Biochemist: The binder covers a mostly helical face of the type III-A CRISPR-associated protein Csm2 from Sutterellaceae, where aromatic and aliphatic side chains lie among charged ones.

The target sequence, possibly one domain of the protein, is MVDPQYDIVSYAQKHIILGQKIDPGLFSDVAQEVAQACSTVKSLNASSQVRRFYDEIVMWDEKINSKAPAVRDEIFSDCAPYIWMITAKLAYAKGRKLITDDFQTIFTLLIKQINNPLTLKQAKTFFEAYIGFAKALELKERK

The starting minibinder, 63 residues long, is QIPIKDDEEAYAAIALIRILISYLRDVIEKGGKENTEEFIEYLLENIEETLEEIEEYIEAQSQ

Structure prediction before any mutation:
């Protein structure tokens, strides 16, 4: 759906915005568009590779959001540098030729918006939606 | 899981290790927090995993 003049990175910059007010389609239409664009190159952005990033986000979400609401912000502040370190792992995966430039750029922009327990959970939910759409495309291609 | 395939990928792994070591220095220098040991162990585990990937590549080259 993205016009060739408007690449998927420009679309993601406009529509992937975490926080108090999010695009109603963030976990549906937006995730689907990103999954479609990032599923076009054979053997790159494989679901097993994407799940490694997702599992890391799940670990941080469980560590922080399992706690009583009153203490979540303090725990998040302690963990934040290591959550953001996922961007270095994205760069590594790109250097390993496991993910595309678009995937690295889009998910880096997602990770960099994680600034509190709410946005951490939203990033996790976006990963979940992305994985679901990407898996559906993968299965369709195998027939 | 996916093995390193060439020197370019190995250099990417080395770059990640340098970043991880930089984080480790920062954690040690700041110190004194209850979570410090957990963050150190987390960083060391990531470094060890990445080093193992490089070692496997070097061993495959000697085949």
């Amino acid at each position: 759906m993205v016009d060739p003049q408007y690449d998927i990175v420009s679309y993601a910059q406009k529509h992937i915005i975490l926080g108090q007010k999010i695009d109603p389609g963030l976990f549906s239409d937006v995730a689907q568009e990103v999954a479609q664009a990032c599923s076009t190159v054979k053997s790159l952005n494989a679901s097993s590779q994407v799940r490694r990033f997702y599992d890391e986000i799940v670990m941080w979400d469980e560590k922080i959001n399992s706690k009583a609401p009153a203490v979540r912000d303090e725990i998040f502040s302690d963990c934040a540098p290591y959550i953001w370190m996922i961007t270095a792992k994205l760069a590594y995966a790109k250097g390993r030729k496991l993910i595309t430039d678009d995937f690295q750029t889009i998910f880096t922009l997602l990770i960099k918006q994680i600034n509190n327990p709410l946005t951490l959970k939203q990033a996790k939910t976006f990963f979940e939606a992305y994985i679901g759409f990407a898996k559906a495309l993968e299965l369709k291609e195998r027939k | 899981q996916i093995p390193i395939k060439d020197d370019e990928e190995a250099y990417a792994a080395i770059a990640l290790i340098r970043i991880l070591i930089s984080y480790l220095r920062d954690v040690i220098e700041k110190g004194g927090k209850e979570n410090t040991e957990e963050f150190i162990e987390y960083l060391l585990e990531n470094i060890e995993e990445t080093l193992e990937e490089i070692e496997e590549y070097i061993e495959a080259q000697s085949q």

Structural biologist: It lays two helices and an N-terminal loop across that face. Every structure and outcome here is computed, not measured. Each design is compared with the incumbent, the best one so far.

Biochemist: What does A13→S do in the binder's first helix?

Structural biologist: It is expected to reduce affinity. Alanine rests against target Y92, and serine adds a hydrogen bond to it. However, binder A12, L16 and Y23 lose touch with target Y92, A88 and P81 respectively, so the new bond may come at the cost of the helix's fit.

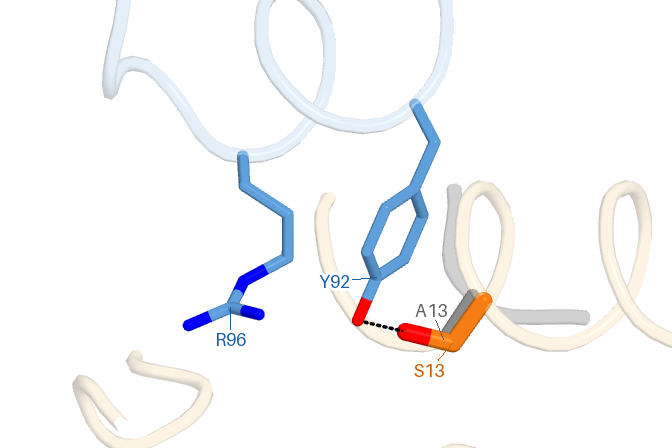
A13→S in close-up, with the old side chain gray, the new one orange and target Y92 and R96 blue. Each close-up shows one of several predicted models, with close polar atoms joined by dashes; the discussion ignores those that don't recur across predictions.

Biochemist: And E9→D/Y23→F/E49→S, spread over both helices?

Structural biologist: That is expected to reduce affinity sharply. D9 keeps the salt bridge to target R96, but F23 loses target P81, and S49 gives up the salt bridge to target R52. The binder's I4 and D6 also let go of target R96 and K97. No single substitution can be blamed.

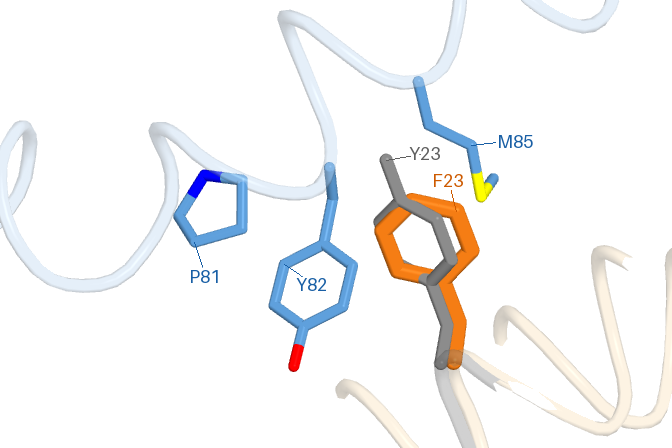
Y23→F with target P81, Y82 and M85.

Biochemist: What about L43→H, in the second helix?

Structural biologist: A large drop in affinity is expected. Leucine nestles against target Y82 and M85, whereas with histidine the binder cannot be placed reliably. A polar ring probably suits that greasy patch poorly.

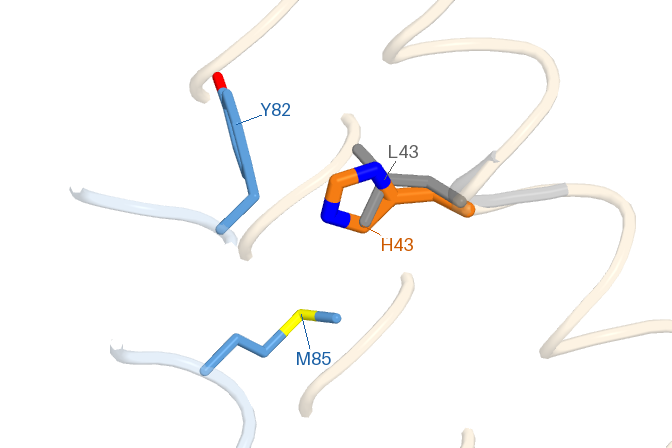
L43→H beside target Y82 and M85.

Biochemist: How does A13→V/F39→L/Y42→A fare?

Structural biologist: It too is expected to reduce affinity greatly, and its binding mode is uncertain. In the incumbent, F39 meets target W60, D78, C79 and Y82. Y42 lies against target E56, M59, W60 and M85, hydrogen bonding to E56 and K89. Removing both rings plausibly hollows out the interface, though valine might also crowd target Y92.

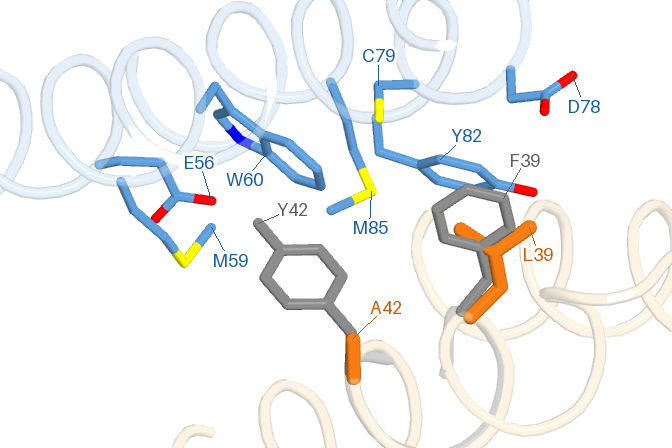
Y42→A and F39→L, laid onto the earlier design's pose, with target E56, M59, W60, D78, C79, Y82 and M85.

Biochemist: Suppose we take K33→I/F39→H/E53→L.

Structural biologist: Expect much lower affinity. No dependable complex emerges. The substitutions remove the charges that pair K33, in the loop between the helices, with target D78, and E53 with target R96. E53's hydrogen bond to target Y92 becomes impossible, and position 39 turns polar. Any of these could contribute.

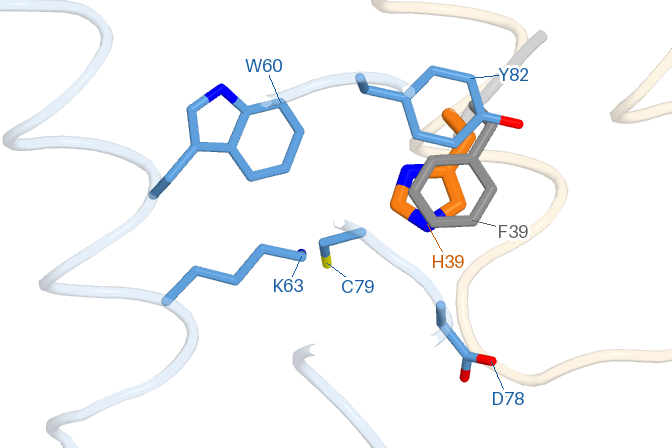
F39→H among target W60, K63, D78, C79 and Y82.

Biochemist: And F39→M alone?

Structural biologist: Affinity is expected to fall. Methionine still reaches target W60 and Y82 but misses D78 and C79. Binder Y42 also loses its hydrogen bond to target K89, and binder Y23 leaves target P81. A flexible chain seems to fill this site less well than a flat ring.

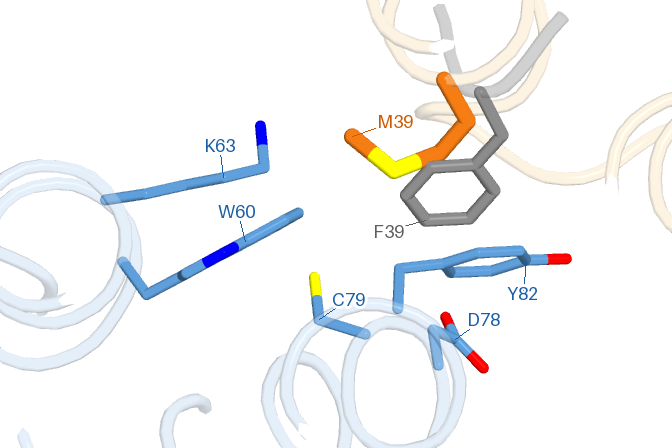
F39→M with target W60, K63, D78, C79 and Y82.

Biochemist: What happens next door, with E38→Q?

Structural biologist: Expected affinity hardly changes, so the incumbent stays. The salt bridge to target K63 becomes a hydrogen bond, suggesting that a neutral polar partner serves about as well.

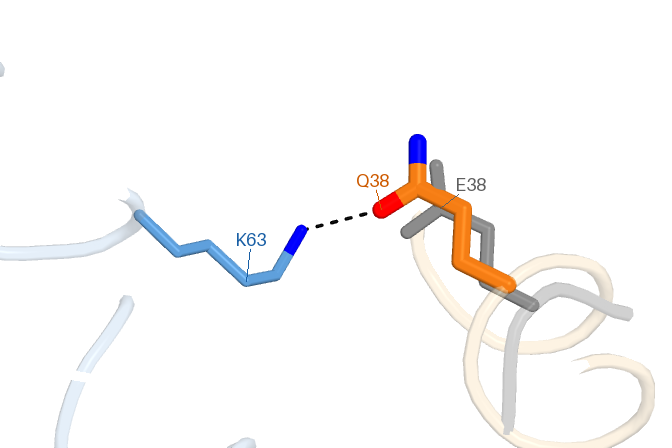
E38→Q next to target K63.

Biochemist: How about Y23→A?

Structural biologist: That is expected to leave affinity about the same, and it is not kept. Tyrosine spans target P81, Y82 and M85, while alanine touches only M85. Elsewhere, binder Y42 loses target M85, and binder Q1 gains a hydrogen bond to target R52. The ring appears dispensable despite its reach.

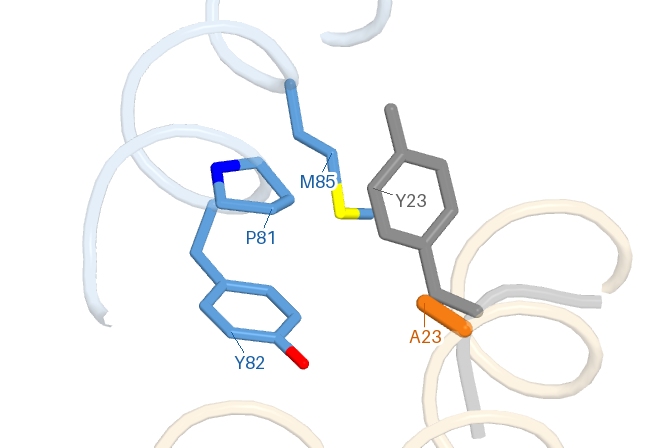
Y23→A facing target P81, Y82 and M85.

Biochemist: Further up that helix, what does L16→W do?

Structural biologist: The substitution is expected to reduce affinity. Leucine touches target A88 and Y92, and tryptophan extends to M85 and K89 as well. But binder I19 loses target A88, and binder Y23 loses target P81 and Y82. The bulky indole may prop the rest of the helix away.

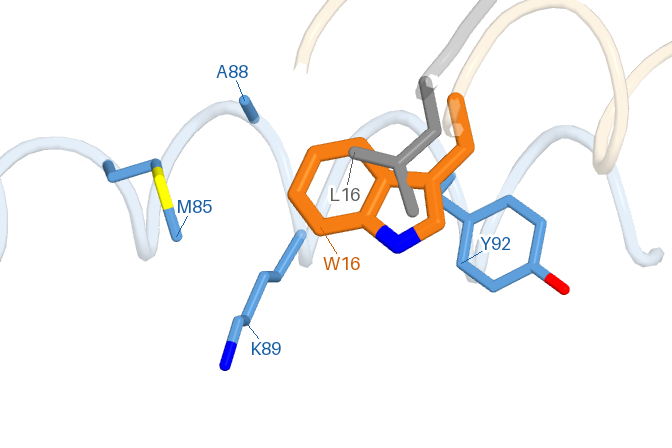
L16→W against target M85, A88, K89 and Y92.

Biochemist: And I4→H/E9→N/L16→E?

Structural biologist: Here the expected loss of affinity is severe, and the binder's position is unresolved. I4 and E9 originally lean on target R96, with E9 forming a salt bridge that asparagine cannot. Glutamate at 16 brings charge to a nonpolar contact. These effects cannot be separated.

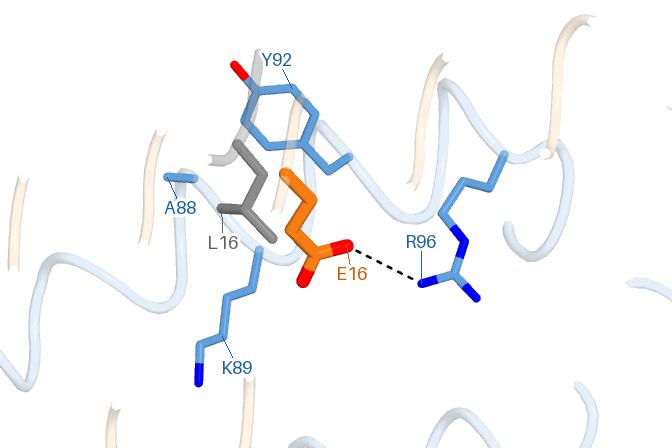
L16→E near target A88, K89, Y92 and R96.

Biochemist: What comes of K33→I/F39→Y/N46→M?

Structural biologist: Again, affinity is expected to drop steeply, with no trustworthy model of the complex. Isoleucine cannot pair with target D78, methionine cannot replace N46's hydrogen bond to target K89, and tyrosine adds a hydroxyl to a possibly snug site. Which matters most is unclear.

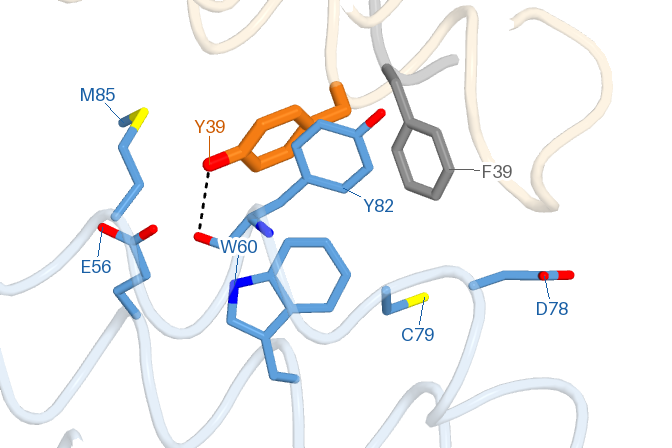
F39→Y amid target E56, W60, D78, C79, Y82 and M85.

Biochemist: What about L16→I?

Structural biologist: It is expected to reduce affinity dramatically. Leucine's fit against target A88 and Y92 gives way to an uncertain pose, so there are no new contacts to interpret. The two residues are isomers, which suggests that shape matters, perhaps because isoleucine branches next to the backbone.

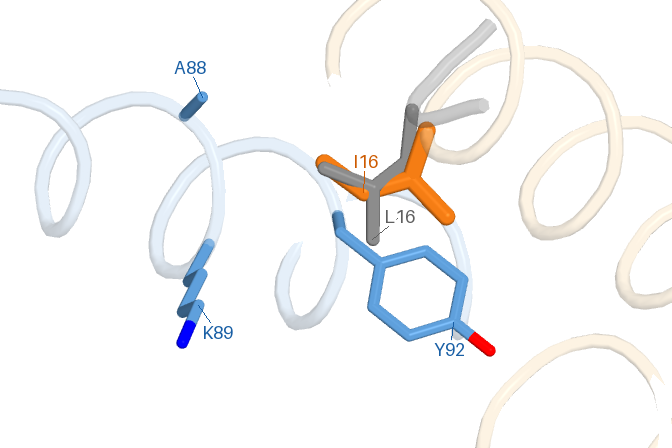
L16→I by target A88, K89 and Y92.

Biochemist: And the charge reversal K33→E?

Structural biologist: No appreciable change in affinity is expected, and the incumbent stands. A salt bridge to target D78 becomes a close approach of like charges, apparently at little cost. Losing that bridge is therefore unlikely to explain the results of the designs containing K33→I.

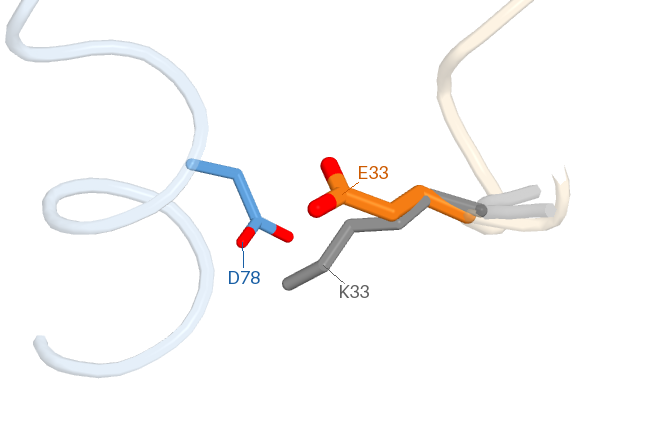
K33→E near target D78.

Biochemist: What does I2→P do in the N-terminal loop?

Structural biologist: It is expected to enhance affinity, and this design becomes the incumbent. Like isoleucine, proline touches target L98 and makes a backbone hydrogen bond to target R96. Binder Q1 now settles against target R52. Proline restricts the backbone, so it may hold the loop in a useful shape.

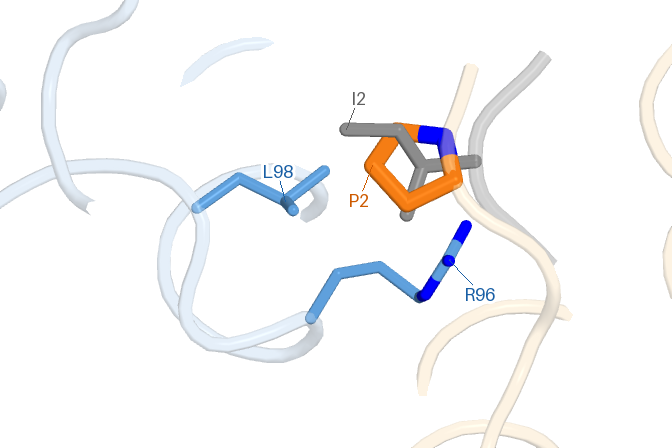
I2→P with target R96 and L98.

Biochemist: With that proline in place, how does E8→A/A13→R/Y23→R fare?

Structural biologist: Far lower affinity is expected, and no convincing arrangement appears. A8 cannot form E8's salt bridge to target K97. Arginine at 13 puts a long, charged chain where a methyl meets target Y92, and at 23 it faces the nonpolar patch around target M85. Each is a plausible cause.

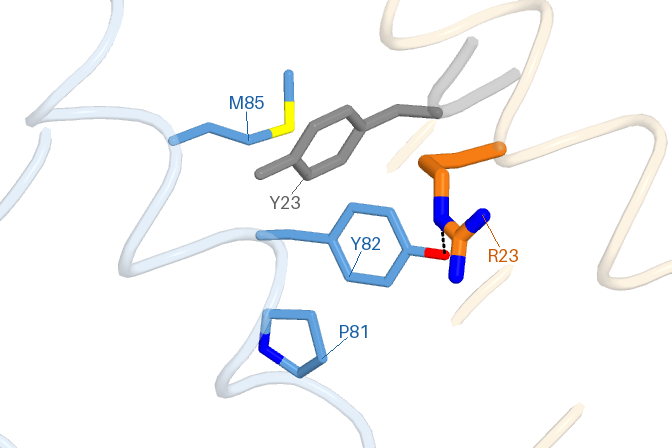
Y23→R opposite target P81, Y82 and M85.

Biochemist: And Y23→I/L43→V/T50→M?

Structural biologist: The combination is expected to reduce affinity substantially. M50 engages target Y92, which threonine only grazes, but I23 misses target P81, and V43 keeps target Y82 while losing M85. Binder Y42 trades its packing against target E56 for Y82, and binder D6 loses its salt bridge to target K97. The helices may sit differently, though no one substitution is isolated.

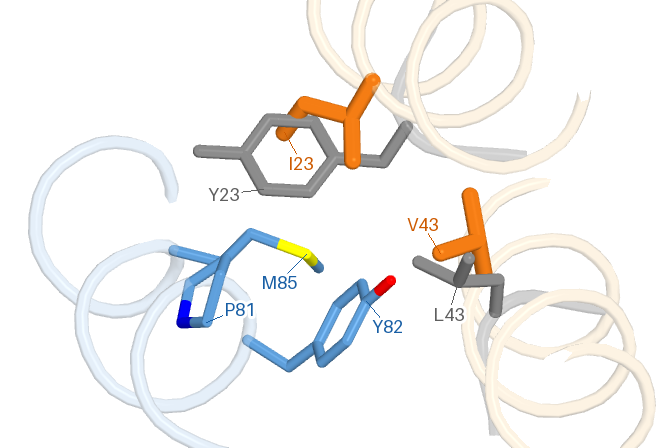
Y23→I and L43→V with target P81, Y82 and M85.

Biochemist: What about Q1→M/L16→F/T50→V?

Structural biologist: This set is expected to enhance affinity, making it the new incumbent. M1 keeps target R52 and adds L98. F16 keeps target A88 and Y92 and adds K89, while V50 makes firmer contact with Y92 than threonine does. Phenylalanine may fill its site without tryptophan's excess bulk or isoleucine's early branch, but the credit belongs to the substitutions together.

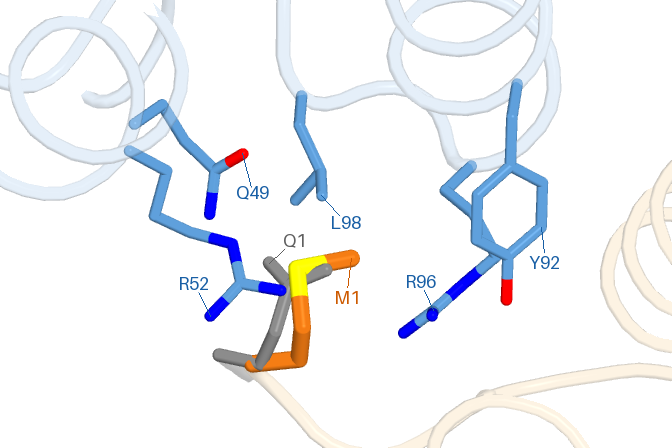
Q1→M with target Q49, R52, Y92, R96 and L98.

Biochemist: Which design is best overall?

Structural biologist: That one, carrying Q1→M/I2→P/L16→F/T50→V. Its interface is confidently modelled, and its affinity is expected to be far higher than the starting design's.

Its sequence is MPPIKDDEEAYAAIAFIRILISYLRDVIEKGGKENTEEFIEYLLENIEEVLEEIEEYIEAQSQ

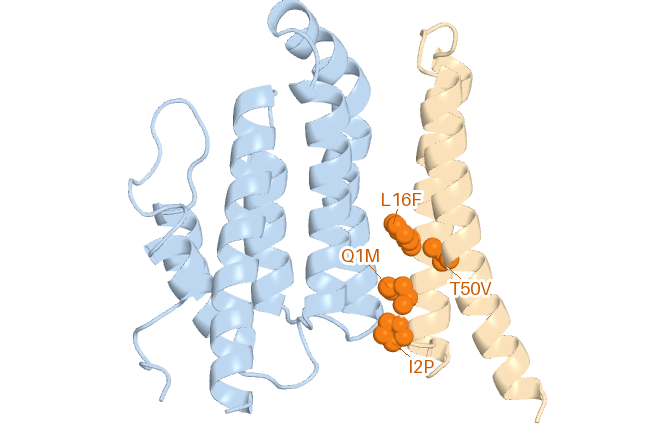
The whole final complex, with the target pale blue, the binder pale orange and side chains that differ from the start shown as orange spheres.

Biochemist: So what does this target want from a binder?

Structural biologist: The predictions favor a well-fitted nonpolar core, with binder F39 against target W60 and Y82, and binder L43 against target M85. Binder Y42 adds packing and hydrogen bonds beside them, although its role is never tested alone. Around target Y92, they favor alanine at 13 and leucine or phenylalanine at 16, the latter seen only with M1 and V50. In the N-terminal loop, they favor proline at 2, beside target R96 and L98.

The best design also keeps acidic partners for target R52, R96 and K97, though their individual worth is unknown. Binder positions 23, 33 and 38 each tolerate the single substitution tried there. The predictions argue against serine at 13, tryptophan or isoleucine at 16, methionine at 39 and histidine at 43, and against any added contact that costs the neighbouring residues their fit.